# Designing a nanobody against a bacterial beta-ketoacyl-ACP reductase

The target is a bacterial beta-ketoacyl-ACP reductase, and the binder is a 120-residue nanobody (VHH).

Target sequence: MLDLKNKHILVCGGSRGIGAATVKLAAKAGAQISINYRSNNSEAESLVEEVESTGGEAISIQGDISVEEDVTRIIDSAVARFGDLDGLVISAGIFEGGNLEEMSTEFWDRTMNINLKSNFMIMKAARSSLIANSGGSVVFIASTAGQRGSDVYSAYATSKGGQIIFMRSMARELAPFKIRCNCVAPGWTETDMATDTIDALGREDIVASIPLGRIGQPEDPGAATVFLLSDLAQFITGSTITVDGGFDMRG

Starting binder sequence: QVQLQESGGGLVQPGGSLRLSCAASGSLFGIWVMGWYRQTPGNQRELVATIAYNGKIRYADSLKGRFTISRENAENTVYLQMNSLKPEDTAIYYCKYAEIRPFPSGSTYWGQGTQVTVSS

Structure prediction before any mutation:
């Protein structure tokens, strides 16, 4: 039923967390995967080996998505290996906090450049490749923080909210080319990024607050992402899928 | 701001019972966990029992069967029924209200504490 055979998917930030879970699930569904990572080559290479051990195809591509020349090279390298893109997942980001009175403009700019401006640069660089395949699917990994805002994390939440609005603009612009654009907004999820915050607030209290009775795993938003990449989602564009175990029920 | 009003502490003989009450008021968020922790001098606060907005309950293993936590939803009030009290239950009992918001937000509020003394 769910099938990504013969589809080329690029996952930015694909060596860790939700990105890595998405890579594994997409490869299991038959996709060819280009995996972008910034710094940890050993994690990226281990993931390629894992995909290949089950008969899948993947490559890893080092590059910093906050650097425009790197973004261009990432797209070109992916296309050189597996052809034009059928799908794009933007999962890369940072998670840093600071109260307004202590926040420098450099702190703000760093978050915006990595989490939001990069999305624009990636979409700009990938556009012609996505169009060449007569259809495609783009998934932005946002956050419930981008839907609600967050004290201490205003720069992060702003960047994630910006992703959602940018996604909606791209959904309208790219619909004539049969390219769908959507967000996945994870809630409390077990990632290296979230571990300190989970521990500080109280893991058991968070678990007790989630209707489905557990903190999410990277595979939870990963599965939603793979669904949105597939033809099963062919009438879904401009949407945000919240993956939070029922924590924040929105209309 | 959440305010916690604790009551029910006091002096009791071994084998006796006490019932603690904690009422939360103020700017309440609908997803919360309430309960009690206790503290003896020189030690960290330790879990006694918690109850979440959806009724999920957690007890410290050593206190299962002797203590029962319950709630009154309409008033955001939780109760701790403490039975078969022992001298080692002597402590300051603190009400905790944890406000869990969408990732990454949340806050913890503590009551002033209620002394429970079980005479030896």
């Amino acid at each position: 039923m769910l099938d990504l055979k013969n589809k080329h998917i690029l996952v930015c930030g694909g060596s860790r967390g939700i990105g890595a879970a998405t890579v594994k699930l997409a490869a299991k569904a038959g996709a060819q995967i280009s995996i972008n990572y910034r710094s940890n080559n050993s994690e990226a290479e281990s993931l390629v080996e894992e995909v290949e051990s089950t008969g899948g195809e993947a490559i890893s591509i080092q590059g910093d998505i906050s650097v425009e020349e790197d973004v261009t090279r990432i797209i070109d390298s992916a296309v050189a290996r597996f052809g034009d893109l059928d799908g794009l997942v933007i999962s890369a980001g940072i998670f840093e906090g600071g109260n307004l009175e202590e926040m420098s403009t450099e702190f703000w700019d760093r978050t915006m450049n990595i989490n939001l401006k990069s999305n624009f640069m990636i979409m700009k660089a990938a556009r012609s490749s996505l169009i060449a395949n007569s259809g495609g699917s783009v998934v932005f990994i946002a956050s419930t923080a981008g839907q609600r805002g967050s004290d201490v994390y205003s720069a992060y939440a702003t960047s994630k909210g910006g992703q959602i609005i940018f996604m909606r603009s791209m959904a309208r612009e790219l619909a004539p080319f049969k390219i769908r654009c959507n967000c996945v907004a994870p809630g409390w999820t077990e990632t290296d990024m979230a571990t300190d915050t989970i521990d500080a607030l109280g893991r058991e209290d968070i678990v007790a607050s989630i209707p489905l009775g557990r903190i999410g795993q990277p595979e939870d938003p990963g599965a939603a992402t793979v669904f949105l990449l597939s033809d099963l989602a062919q009438f879904i564009t401009g949407s945000t899928i919240t993956v939070d175990g029922g924590f924040d029920m929105r209309g | 701001q959440v305010q916690l009003q604790e009551s029910g502490g006091g002096l009791v003989q071994p084998g006796g019972s006490l019932r603690l009450s904690c009422a939360a008021s103020g700017s309440l968020f609908g997803i919360w966990v309430m309960g009690w922790y206790r503290q003896t001098p020189g030690n960290q606060r330790e879990l006694v029992a918690t109850i979440a907005y959806n009724g999920k309950i957690r007890y410290a293993d050593s206190l299962k069967g002797r203590f029962t936590i319950s709630r009154e939803n309409a008033e955001n009030t939780v109760y701790l029924q403490m039975n078969s009290l022992k001298p080692e239950d002597t402590a300051i009992y603190y009400c905790k209200y944890a406000e869990i918001r969408p990732f990454p937000s949340g806050s913890t509020y503590w009551g002033q504490g209620t002394q429970v003394t079980v005479s030896s």

Residues are numbered sequentially along each chain, without an antibody numbering scheme. All structures and binding outcomes here are computational predictions, and none has been measured.

The site includes a helical stretch of the target containing Leu201, Asp205, Ala208 and Ser209. The binder's CDR1 and CDR2 loops rest against it, and binder Arg58 and Lys96 form salt bridges with Asp205. CDR3 reaches further, placing binder residues 100 to 105 among target residues that include Phe95, Ser150, Tyr153, Trp188 and Phe247.

Each trial mutates the running best, initially the starting binder, and is ranked against it.

## Trial 1: K96I and P102A

Binder Lys96 forms a salt bridge with target Asp205, while binder Pro102 packs against target Arg148, Phe247 and Asp248. The double mutant ranks far worse and is discarded.

No reliable pose emerges. Isoleucine cannot pair with a carboxylate, and alanine gives up proline's rigidity, so either mutation could be responsible.

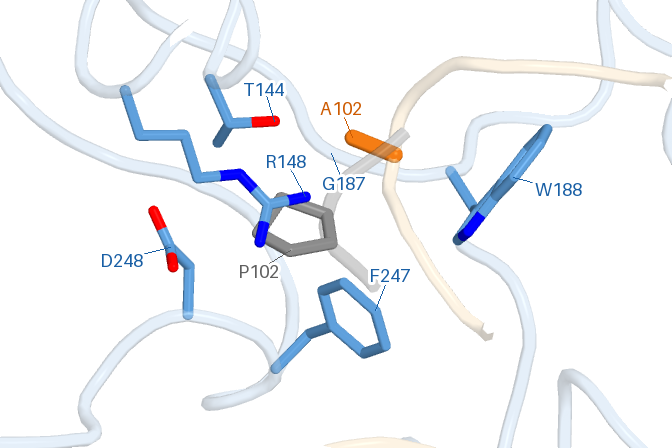
Close-up of P102A near target Arg148, Phe247 and Asp248, with the old side chain gray, the new one orange and target residues blue. Only one of the repeated predictions is pictured each time, with dashes for its possible hydrogen bonds; the text follows the consensus of the predictions, so the two can differ.

## Trial 2: K56I and F103M

In CDR2, binder Lys56 lies against target Ala208. In CDR3, Phe103 sits in a pocket formed by target Phe95, Tyr156, Gly187, Trp188 and Ala194. This pair ranks worse, so the starting binder stays.

The complex cannot be modelled with confidence. Flexible methionine may fill the pocket less well than a flat ring, but K56I could also contribute.

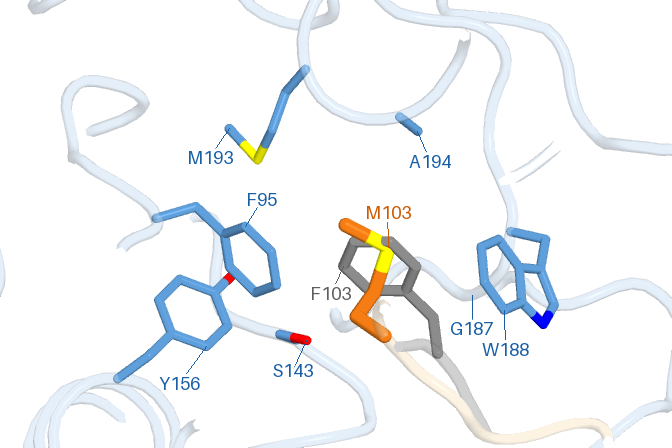
F103M is shown with target Phe95, Tyr156, Trp188 and Ala194.

## Trial 3: S107A and T108L

Binder Ser107 and Thr108, late in CDR3, both only graze target Leu201. The variant ranks better and becomes the running best.

Leu108 now packs against Leu201, while Ala107 remains peripheral. Binder Ser105 gains a hydrogen bond to the backbone of target Asp151, though binder Ile31 loses contact with Ser209, and Pro102 with Asp248. Hydrophobic packing between the leucines is a plausible source of the gain, but neither mutation is tested alone.

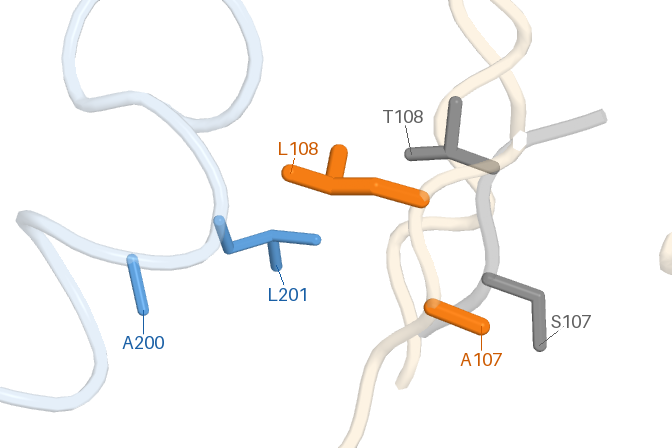
T108L and S107A appear beside target Ala200 and Leu201.

## Trial 4: F103I

In the running best, binder Phe103 contacts target Phe95, Gly187, Trp188 and Ala194. With isoleucine there, the design ranks worse, and phenylalanine is retained.

Ile103 keeps Phe95 but shifts its packing to Ala145 and Tyr153, and its backbone hydrogen-bonds to Trp188. Binder Ala98 and Ile100 lose contact with target Asp205, and binder Glu99 comes close to the similarly charged target Asp151. The smaller, branched side chain appears to reseat the loop unfavorably, suggesting that hydrophobicity alone is insufficient here.

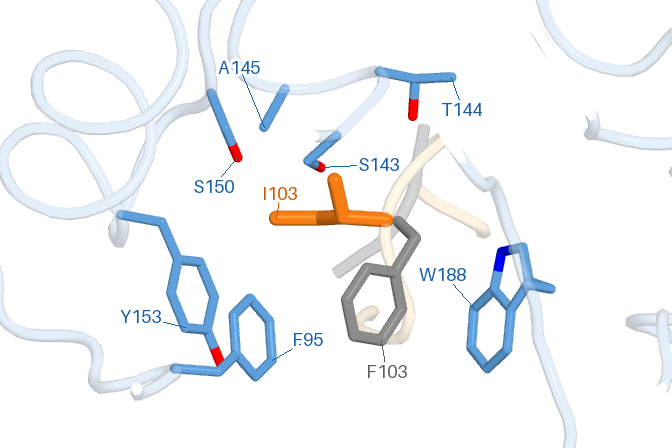
F103I is drawn among target Phe95, Ala145, Tyr153 and Trp188.

## Trial 5: T50Q and I100V

Binder Thr50 in CDR2 just brushes target Asp205, whereas Ile100 is nestled among target Leu201, Asp205, Ile206, Ser209 and Phe247. The result ranks far worse, and both mutations are dropped.

There is no dependable pose to inspect. Valine may leave a gap in a snug site, or the longer glutamine may crowd the salt bridges at Asp205.

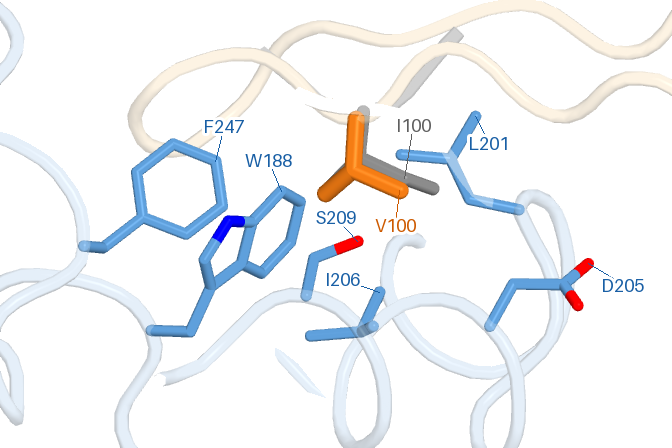
I100V is shown with target Leu201, Asp205, Ile206, Ser209 and Phe247.

## Trial 6: P102T

Binder Pro102 currently packs against target Arg148 and Phe247. Threonine leaves the ranking about the same, so the running best keeps proline.

Thr102 packs against target Thr144 and Ala145 and hydrogen-bonds to Asp248, while its backbone bonds to Ser150. Binder Ser105 meanwhile loses its own bond to Ser150. The gains and losses seem to cancel, and proline is evidently not the only residue tolerated here.

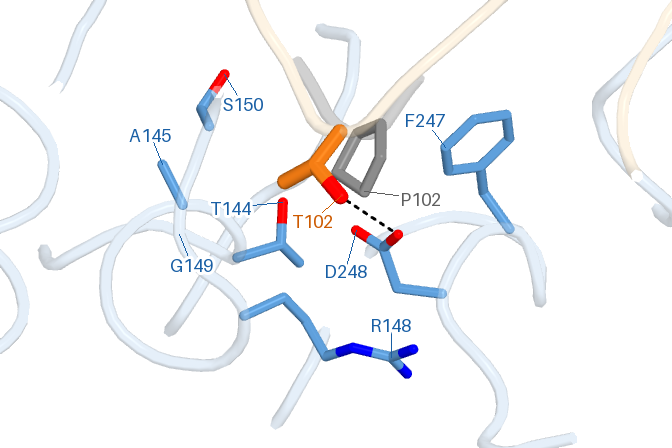
P102T appears with target Thr144, Ala145, Ser150, Phe247 and Asp248.

## Trial 7: Y53I and A107I

Binder Tyr53 in CDR2 rests on target Ser209, and Ala107 hardly reaches target Leu201. Together the mutations rank worse and are set aside.

Ile53 has no consistent target contact, and Ile107 still only skims Leu201. Binder Ile31 picks up Ser209 and Ile100 picks up Trp188, without rescuing the design. Losing the tyrosine's contact may explain the decline, although the extra bulk at 107 cannot be excluded.

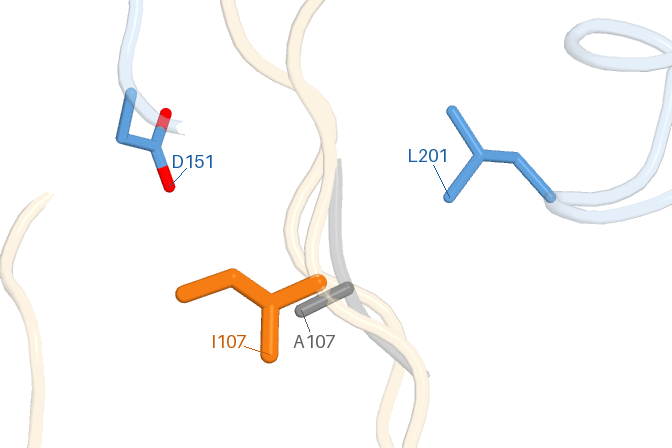
A107I is drawn near target Asp151 and Leu201.

## Trial 8: F103W

Binder Phe103 still occupies the pocket of target Phe95, Gly187, Trp188 and Ala194. Tryptophan ranks better, and the running best now carries F103W along with S107A and T108L.

Trp103 keeps those contacts, extends to target Met193 and Thr197, and hydrogen-bonds to Tyr156. Nearby, binder Pro102 trades Arg148 for Asp248, and Ser105 loses its bond to the Asp151 backbone. The larger indole probably fills the pocket more completely, and it offers an NH donor that phenylalanine lacks. Read alongside F103I, this points to a preference for a large aromatic ring.

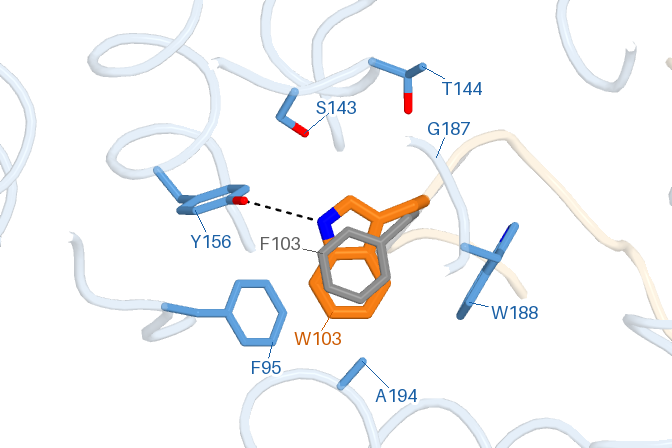
F103W is shown among target Phe95, Tyr156, Gly187, Trp188 and Ala194.

## Trial 9: K96R and L108H

Binder Lys96 pairs with target Asp205, and Leu108 packs against target Leu201. This combination ranks far worse and is not kept.

The prediction settles on no convincing pose. Arginine preserves the positive charge but may not fit the same space, while histidine puts a polar ring against a hydrophobic partner. The trial cannot separate these effects.

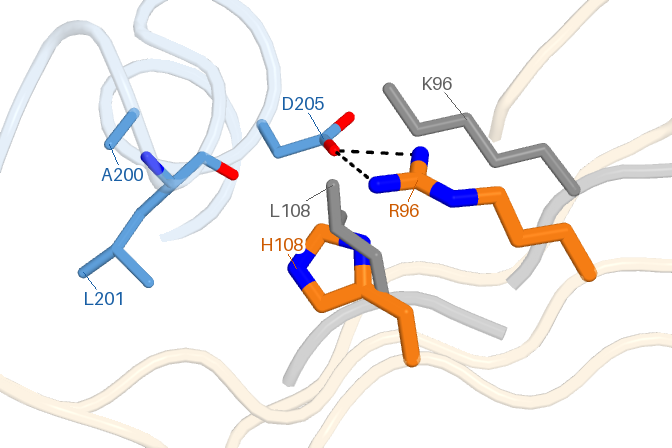
L108H and K96R appear with target Ala200, Leu201 and Asp205.

## Trial 10: L108D

Here only binder Leu108, the partner of target Leu201, changes. Aspartate ranks far worse, so leucine stays.

No trustworthy pose is found. A carboxylate is costly to strip of water against a leucine, and the nearby acidic residues of the target helix may repel it. A preference for a nonpolar side chain fits every variant tried at 108.

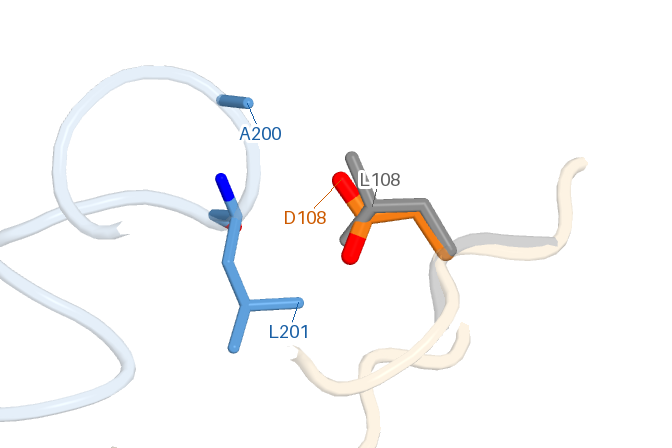
L108D is laid onto the earlier design's pose beside target Ala200 and Leu201.

## Trial 11: P104R

Binder Pro104, in the middle of CDR3, packs against target Phe95, Ser150 and Tyr153. The arginine variant ranks far worse and is abandoned.

Its placement on the target is uncertain. A long, charged side chain probably fits poorly where a compact ring sat, and removing proline may loosen the turn that presents Trp103.

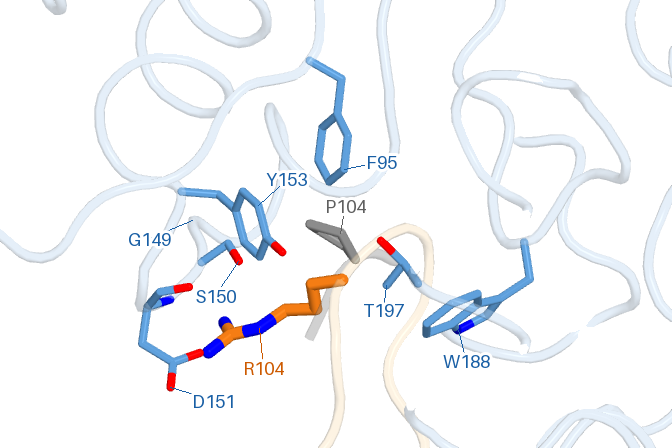
P104R is laid onto the earlier design's pose near target Phe95, Ser150 and Tyr153.

## Trial 12: Y53W and W103R

Binder Tyr53 now touches target Ser209 only lightly, while Trp103 fills its pocket and hydrogen-bonds to target Tyr156. The pair ranks far worse, leaving the running best unchanged.

No clear binding mode is predicted. Placing a charge in the largely hydrophobic pocket is the likelier cause, though Y53W is not tested separately.

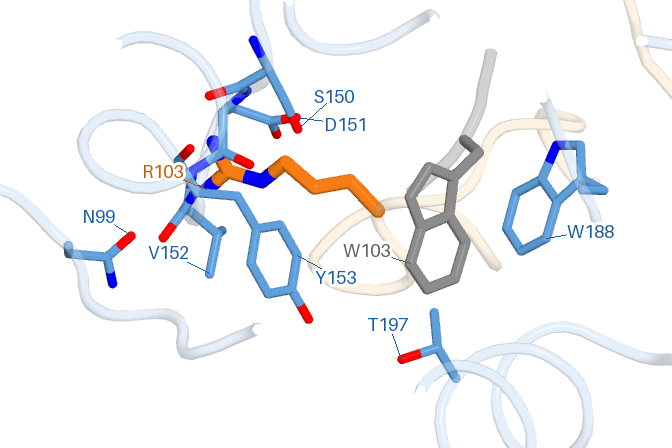
W103R is laid onto the earlier design's pose with target Asp151, Tyr153, Trp188 and Thr197.

## Trial 13: K96Y and S105K

Binder Lys96 supplies a salt bridge to target Asp205, and Ser105 hydrogen-bonds to target Ser150 and Asp151. Replacing both ranks far worse, and neither mutation is carried forward.

The modelled pose is unreliable. Tyrosine removes the charge pairing, and lysine may be too long to reproduce serine's close hydrogen bonds, even with an aspartate nearby.

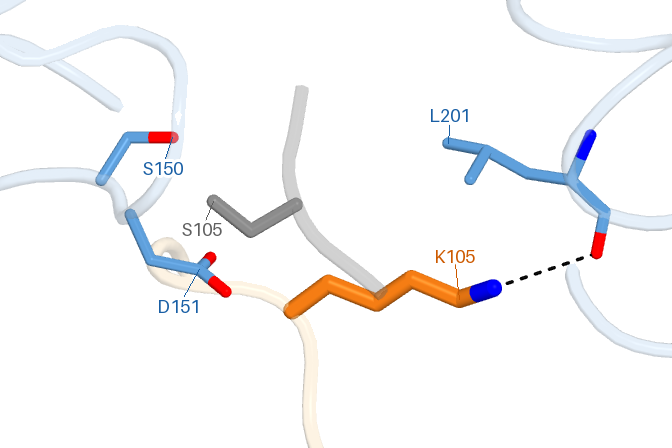
S105K is drawn with target Ser150, Asp151 and Leu201.

## Trial 14: P102F and P104Q

The binder prolines flanking Trp103 both touch the target: Pro102 meets Phe247 and Asp248, and Pro104 meets Phe95, Ser150 and Tyr153. The double mutant ranks far worse, so both prolines remain.

Again there is no credible pose. Since position 102 tolerates threonine, phenylalanine's bulk or the loss of Pro104 seems a likelier cause than the loss of Pro102 itself.

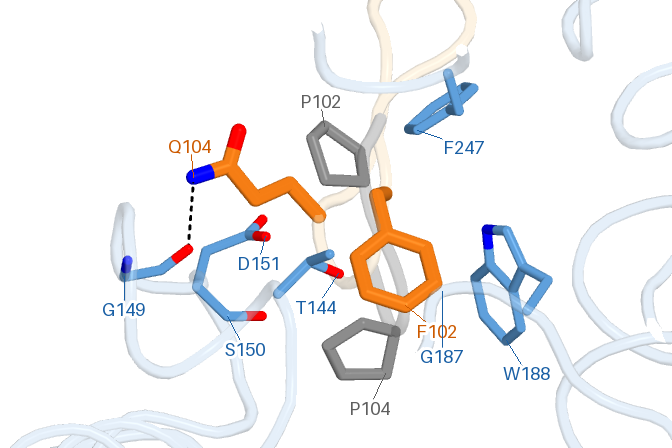
P102F and P104Q appear among target Ser150, Asp151, Trp188 and Phe247.

## Trial 15: W32N and K56R

Binder Trp32 in CDR1 makes no persistent target contact, and Lys56 only grazes target Ala208. This variant ranks better and takes over as the running best.

Arg56 packs against Ala208 and hydrogen-bonds to the backbones of target Ala208, Ile210 and Pro211. Binder Ala52 also regains contact with Ala208, while Asn32 stays off the interface. Arginine's guanidinium group suits the exposed carbonyls at the end of a helix, which may explain the gain, though W32N could contribute indirectly.

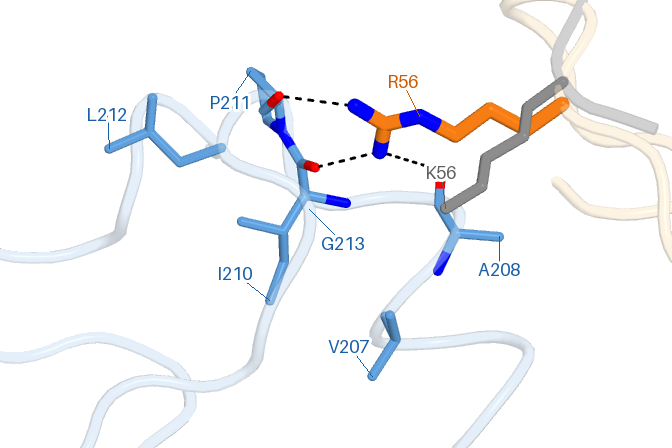
K56R is shown beside target Ala208, Ile210 and Pro211.

## The overall best design

The best design carries W32N, K56R, F103W, S107A and T108L. It ranks far better than the starting binder, and its interface is predicted with moderate confidence.

Final binder sequence: QVQLQESGGGLVQPGGSLRLSCAASGSLFGINVMGWYRQTPGNQRELVATIAYNGRIRYADSLKGRFTISRENAENTVYLQMNSLKPEDTAIYYCKYAEIRPWPSGALYWGQGTQVTVSS

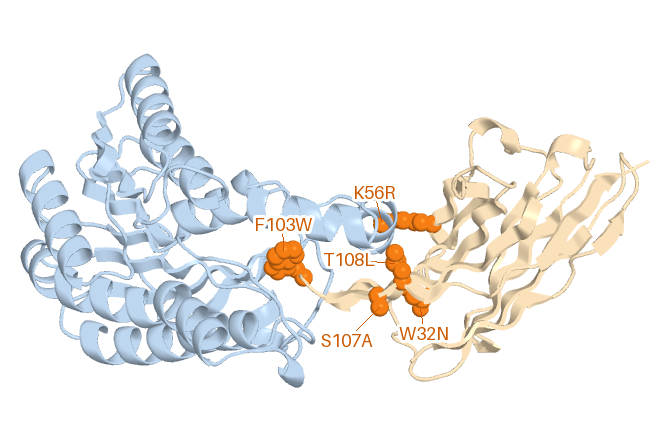
The final complex shows the target in pale blue, the binder in pale orange and the mutated side chains as orange spheres.

## What this target wants from a binder

The predictions favor a large aromatic residue at binder position 103, with tryptophan the best of those tried in the pocket around target Phe95, Tyr156 and Trp188. They also favor compact proline at 104 and a nonpolar residue such as leucine at 108, facing target Leu201. Position 102 accepts proline or threonine.

Other preferences are less certain because they rest on paired mutations. Along the target helix, the models favor Lys96 pairing with Asp205, Ile100 packing between Ile206 and Phe247, Tyr53 near Ser209, and Arg56 bonding to the backbone at the helix end. They also favor keeping the small, polar Ser105 beside target Ser150 and Asp151. Binder Arg58 retains its salt bridge to Asp205 but is never varied.

The predictions argue against a smaller aliphatic residue at 103, arginine at 104 and a negative charge at 108. Charge at 103 and any replacement of Lys96 also look risky, although both are seen only alongside other mutations.